Scientist: The target is Transcription regulator TrmB N-terminal domain-containing protein, from Sulfolobaceae: MNSLTGGFTEMRKNTPAKIMKLLESGPKSAGEIASVLNIQSKEVYPCVRRLVKWGFVEAEGTANLRIYRLTDKYYQFKEYAERANLSDAISELEKILKRKLTNDEIYALVWLRVRLWRQ

The starting nanobody, numbered sequentially along its chain, is: QVQLVESGGGLVRTGGSLRLSCAASGSSVKFYTFKWYRQAPGLQREWIATISFDGSTSYASSVEGRFTGSRENEETVYLYLNNLEPEDTAVYYCEVEDLITMKTYWGQGTQVTVSS

Computed backbone of the complex, before any changes:
């Protein structure tokens, strides 16, 4: 097991990936995410906001009852992030979606490959 | 096609500092991970730092604490070399991986010489 100092740096860089992996077992509140990952809620909100912007996570409910869950888009992009060549994966996704991917979506696909898949 | 230019090498005394830079160009989609290597005469090329596309960094144990990598933007990274010692004398190379195409490219290298 790596040192806690090294682990701290890795956790901050990989927090969105850990949140997505955790959400694969079902929807969770920010408090539940923070508790399981042993981080503060203030670290969770920026990460889930990014994941919502990417379309990988959606929020339900209001304020203190808010629950986060993975979307179909997350699973679709995750599958294509596993392909050998992302140029081809992007082209295939664009055919399915009948539009160009945004720069944020391309970034998210690369991020999924590097952080979720290559760990 | 991605072209790399390393710069910032030079001659410095023991205990001194340098800033190396690596600039990549030539791709319309700019998702790069940069790695720094060095090669002293007669030795194998040694990995020393990675600066990932998202700005995260990692270092070889031989330089951790003394060298710091940072990302200026999508195309340019720096490597700050602090507390330099004569054994840090080497040609420093930048490698870039284009994460969309999975192709890698190497620069020509920049010489760092540390005098006593």

Colleague: Every structure and outcome here is a computed prediction, with nothing measured at the bench.

Scientist: What does D54Y+S56P+T57P+T104S do to the binder?

Colleague: It ranks far lower, with no reliable pose. In the starting design, binder D54 forms a salt bridge with target R115, while S56 hydrogen-bonds to that arginine and touches target K13. Removing those polar groups and putting prolines into the CDR2 loop could both hurt.

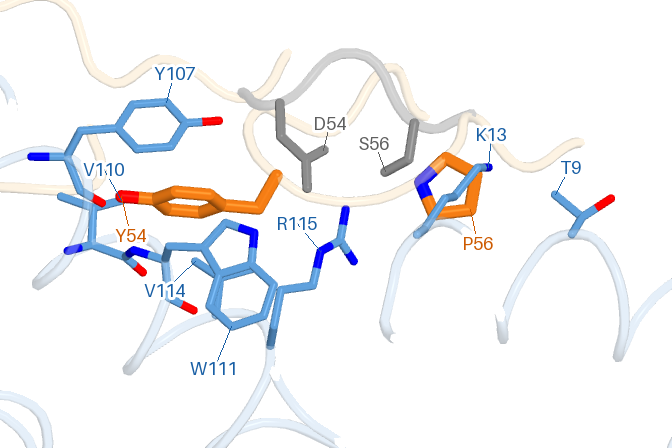
D54Y and S56P overlaid on the earlier pose near target K13 and R115, with old side chains gray, new ones orange and target residues blue. Each close-up shows one of several predicted models, with close polar atoms joined by dashes; the text counts only contacts that most of the models share.

Scientist: And S56Y+M102H?

Colleague: That comes out ahead in the prediction and becomes the template for further mutations. Y56 keeps the contact with target K13, and binder S52 takes over hydrogen bonding to R115. In CDR3, M102 only rested against target R113; histidine also touches N85 and L86 and hydrogen-bonds to the backbone of A84 and L86. Either mutation could be responsible.

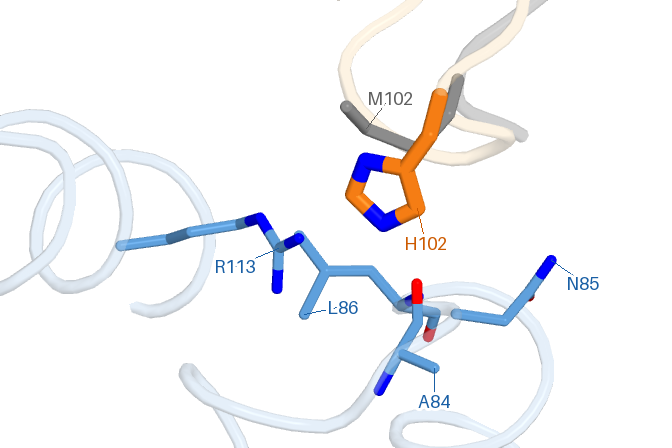
M102H with target A84, N85, L86 and R113.

Scientist: What about S52P?

Colleague: Predicted binding is much weaker. The serine's hydrogen bond to target R115 goes, the pose shifts, and binder F53 leaves target W111 and V114. Proline probably distorts the loop that positions F53.

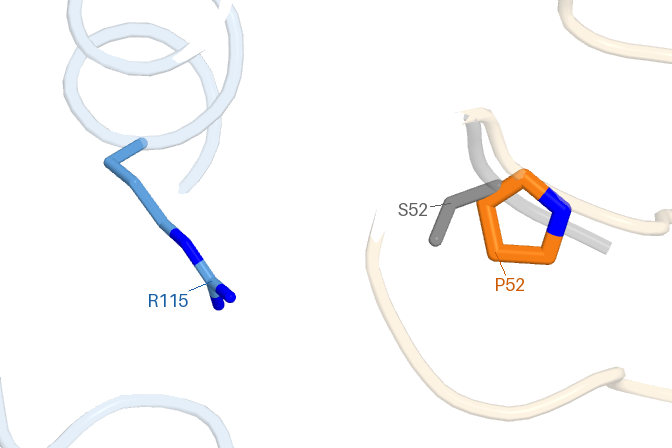
S52P with target R115.

Scientist: How does D54Y+E97Q fare?

Colleague: It falls far behind, and the model cannot place it with confidence. Binder D54 and E97 paired with target R115 and R118, respectively. Both negative charges vanish together, so their effects can't be separated.

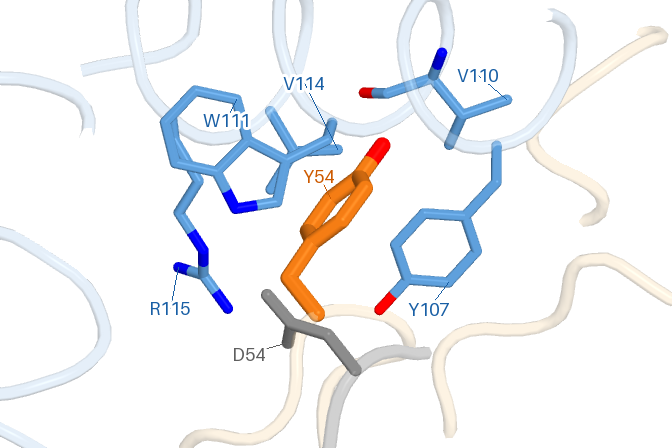
D54Y overlaid on the earlier pose near target W111, V114 and R115.

Scientist: And F31I, in CDR1?

Colleague: It is a better predicted binder and the new template. Isoleucine covers the same target residues as phenylalanine: I106, Y107 and V110. Binder V29 and I100 now reach I106 too, although I100 leaves target I90 and S52 loses its bond to R115. The smaller, branched side chain may let its neighbors settle closer.

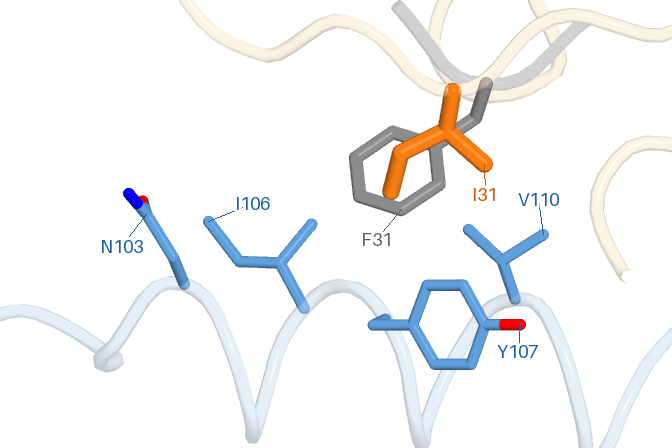
F31I with target I106, Y107 and V110.

Scientist: What happens with I100M?

Colleague: It ranks lower. Binder I100 lay against target S87 and I106, with a backbone-to-backbone hydrogen bond to S87. Methionine keeps only I106, and new CDR2 hydrogen bonds apparently don't compensate. The stiffer isoleucine may hold CDR3 in place better.

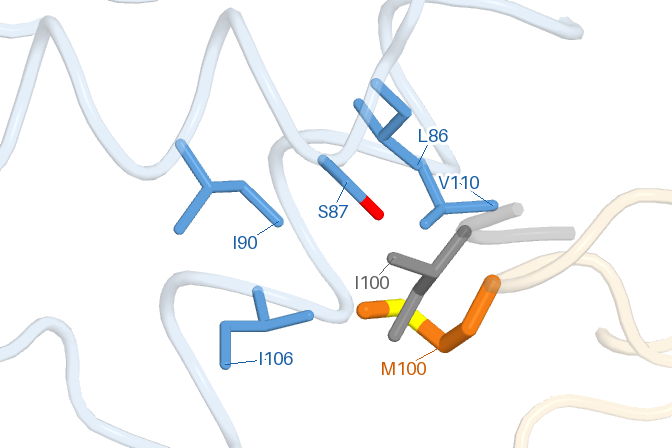
I100M with target S87, I90 and I106.

Scientist: What about T33D?

Colleague: Predicted binding is essentially unchanged, so the template stays. Neither threonine nor aspartate makes a lasting target contact from this CDR1 position, which may explain why the charge is tolerated.

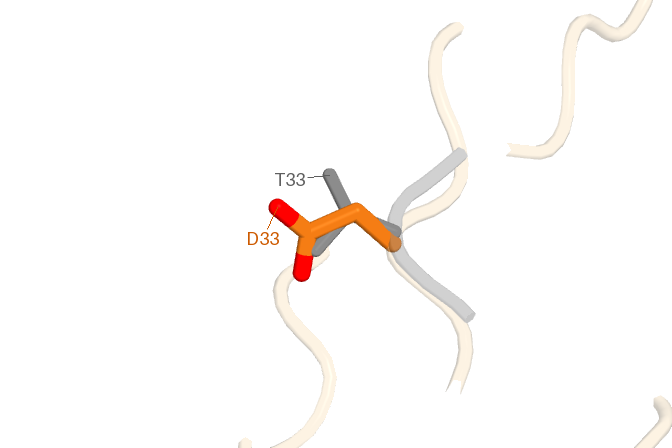
T33D, with no target residue close enough to draw.

Scientist: And F53Y?

Colleague: It is predicted to impair binding severely. Binder F53 sits against target Y107, V110, W111 and V114, and tyrosine loses Y107. The added hydroxyl may be hard to accommodate on this hydrophobic helix face, though the modest contact changes don't fully explain so large a drop.

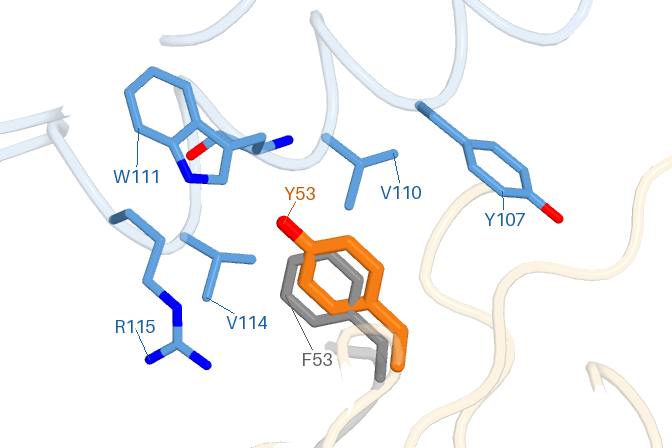
F53Y with target Y107, V110, W111 and V114.

Scientist: How about Y56T+T57L+Y59T+L99I?

Colleague: That is a far poorer predicted binder, lacking any dependable pose. In the template, Y56 touches target T9 and K13, and L99 touches V110, while T57 and Y59 have no steady partners. Losing the ring at 56 may matter, but no mutation is isolated.

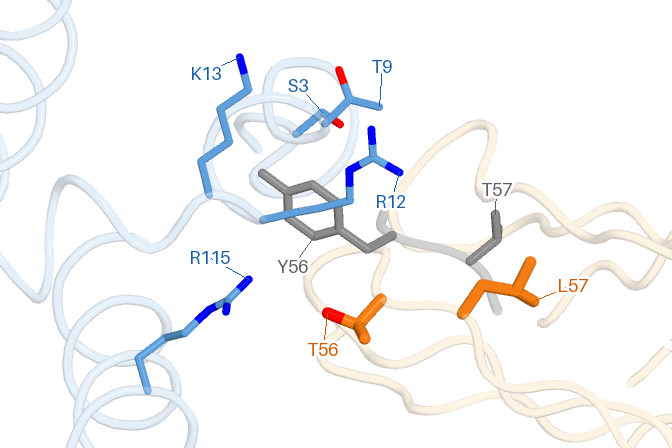
Y56T and T57L near target T9, R12, K13 and R115.

Scientist: What does D54F do alone?

Colleague: It ranks far lower, again without a trustworthy pose. Phenylalanine cannot replace the salt bridge to target R115. This single mutation suggests that losing D54 could account for the earlier drops with D54Y as well.

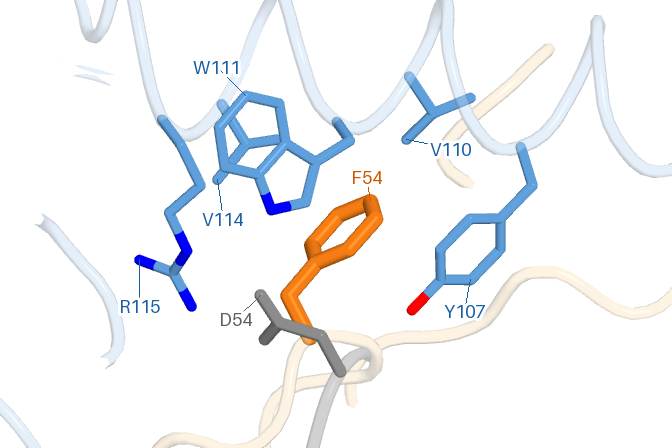
D54F overlaid on the earlier pose near target W111, V114 and R115.

Scientist: And T57W+L99Q?

Colleague: It comes out behind in the prediction. Tryptophan reaches target G6 and F8, where threonine had no steady contact, but binder Y56 loses target T9. Glutamine still touches target V110, though a polar amide probably suits valine less than leucine does. Either mutation could carry the cost.

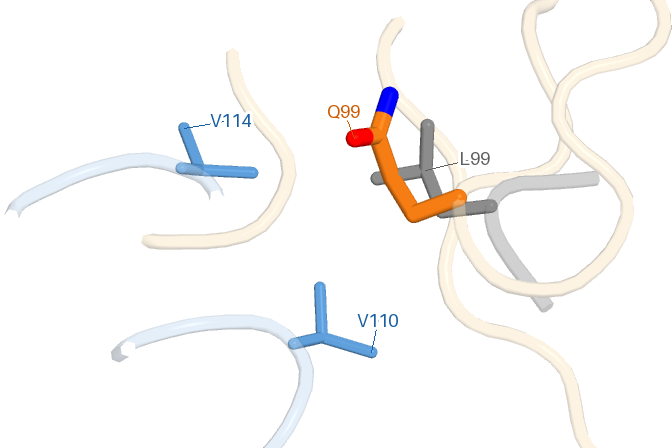
L99Q with target V110 and V114.

Scientist: What about V29S+K30R+H102E+T104S?

Colleague: Predicted binding is stronger, and this becomes the template. E102 trades histidine's contacts with the target's A84–L86 stretch for salt bridges with R113 and R118. Binder S29, R30 and S104 have no steady partners, so V29's contact with I106 is gone. Elsewhere, S52 regains target R115, Y56 picks up R12, and I100 regains I90 but loses its backbone-to-backbone bond with S87. Charge pairing is a plausible source of the gain, though it isn't isolated.

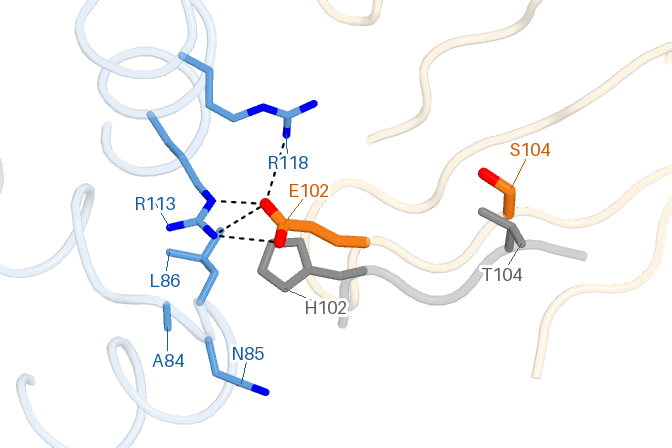
H102E and T104S near target L86, R113 and R118.

Scientist: How does D54W+Y56E do?

Colleague: It ranks far lower. W54 lies against target F8, W111 and V114, and E56 takes over the salt bridge to R115. However, the tyrosine's hydrogen bonds to the target backbone at M11, R12 and K13 disappear, and binder F53 loses V114. Supplying the charge from another position apparently isn't enough.

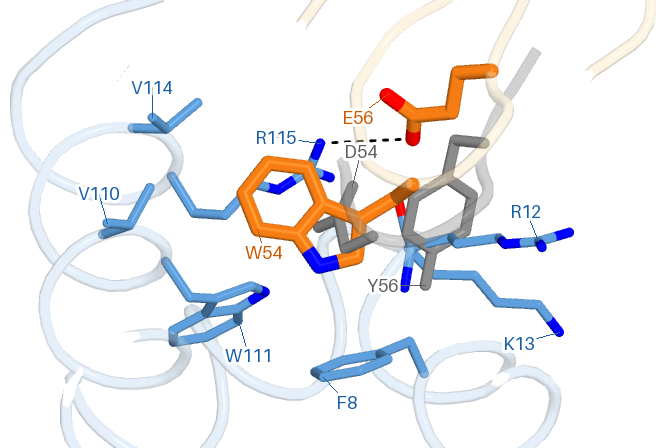
D54W and Y56E with target F8, R12, W111, V114 and R115.

Scientist: And S58E?

Colleague: It comes out about level, and isn't kept. Glutamate forms a salt bridge with target K13, where serine had no steady contact, while binder I100 loses target I106. A salt bridge at the rim may gain little over contact with water.

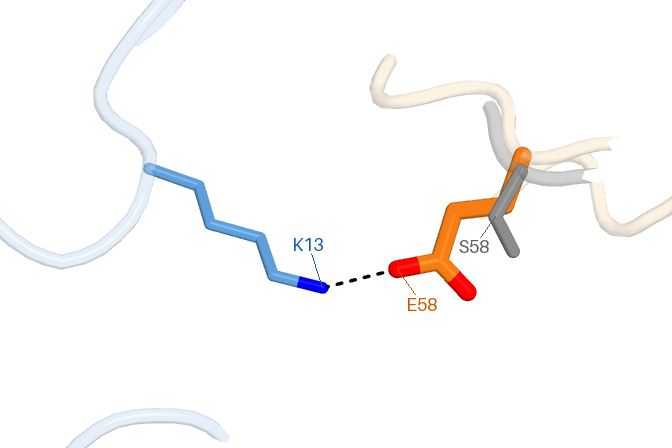
S58E with target K13.

Scientist: What about I31R+D54M+Y56H+I100Y?

Colleague: Predicted binding is far weaker, with no pose the model can settle on. The variant puts a charge where I31 met the target's hydrophobic patch, removes the partner of target R115, and replaces the well-connected Y56 and I100. Losing D54 might suffice.

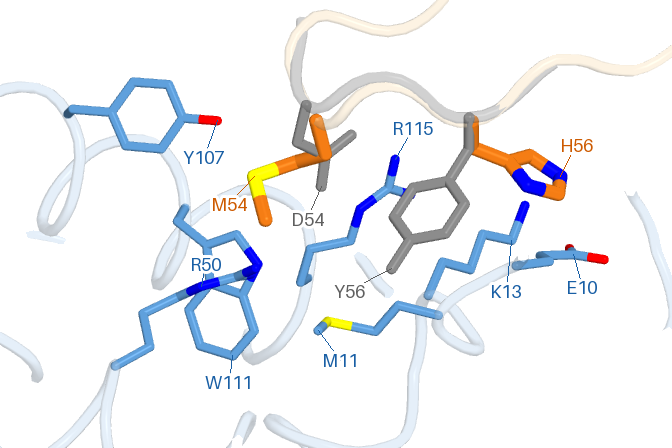
D54M and Y56H overlaid on the earlier pose near target M11, K13 and R115.

Scientist: And reversing a charge with E97R?

Colleague: The ranking hardly moves, and the template stands. By now binder E97 only grazes target R118, and arginine makes no lasting contact. With E102 pairing with R118, the acid at 97 seems dispensable.

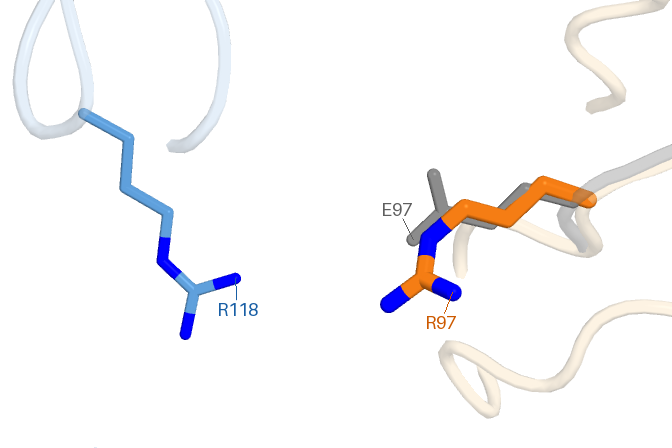
E97R with target R118.

Scientist: How about F53L+D54E+Y56D+L99Y?

Colleague: It falls far behind in the prediction and yields no reliable pose. E54 keeps the charge that faced target R115, but on a longer side chain. Meanwhile, binder positions 53 and 56 lose their rings, and 99 gains one where leucine met target V110. Whether glutamate alone would serve at 54 remains open.

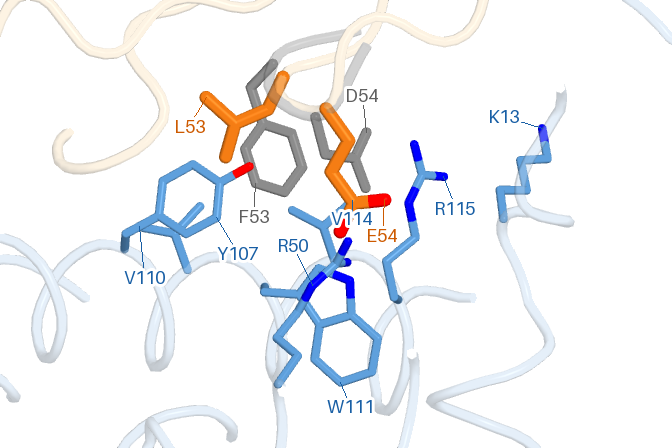
D54E and F53L overlaid on the earlier pose near target Y107, V110, W111, V114 and R115.

Scientist: And I31F+D54F+Y56P+S58E?

Colleague: It is a much poorer predicted binder, and the pose moves. F54 gives up the salt bridge and spreads across the target helix from Y107 to R115, while binder F53 loses V110 and W111. F31 adds target L4, but P56 loses the tyrosine's contacts and E58 finds no partner. The new ring at 54 seems to displace F53.

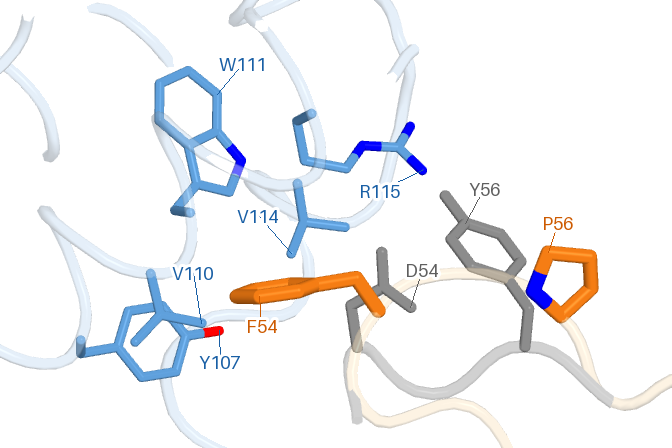
D54F and Y56P near target V110, W111, V114 and R115, with the old binder overlaid on the new pose.

Scientist: Which design is best overall?

Colleague: The one carrying V29S+K30R+F31I+S56Y+M102E+T104S. It ranks far higher than the start, with a confidently predicted interface: QVQLVESGGGLVRTGGSLRLSCAASGSSSRIYTFKWYRQAPGLQREWIATISFDGYTSYASSVEGRFTGSRENEETVYLYLNNLEPEDTAVYYCEVEDLITEKSYWGQGTQVTVSS

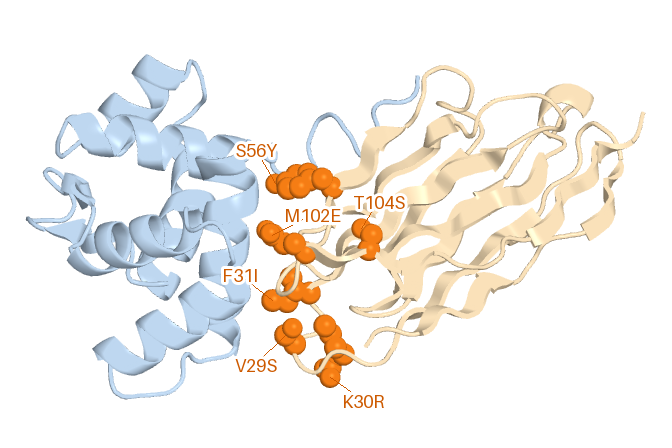
The final complex, with the target pale blue, the binder pale orange and side chains differing from the start as orange spheres.

Scientist: So what does this target want from a binder?

Colleague: The predictions favor hydrophobic side chains against its helix face, from I106 to V114, with acids for the neighboring arginines. On the binder, that means isoleucine at 31, phenylalanine at 53, leucine at 99 and isoleucine at 100, which also reaches target I90 and hydrogen-bonds through its backbone to S87. Aspartate at 54, supported by S52, pairs with target R115, and every variant replacing it ranks far lower. Glutamate at 102 meets R113 and R118, and tyrosine at 56 holds the target's M11–K13 loop, though both arrived alongside other mutations.

The predictions disfavor proline at binder position 52, an added hydroxyl at 53, methionine at 100, and trading the charge at 54 for a bulky ring. Charge changes at 33, 58 and 97 make little difference, even when one adds a salt bridge.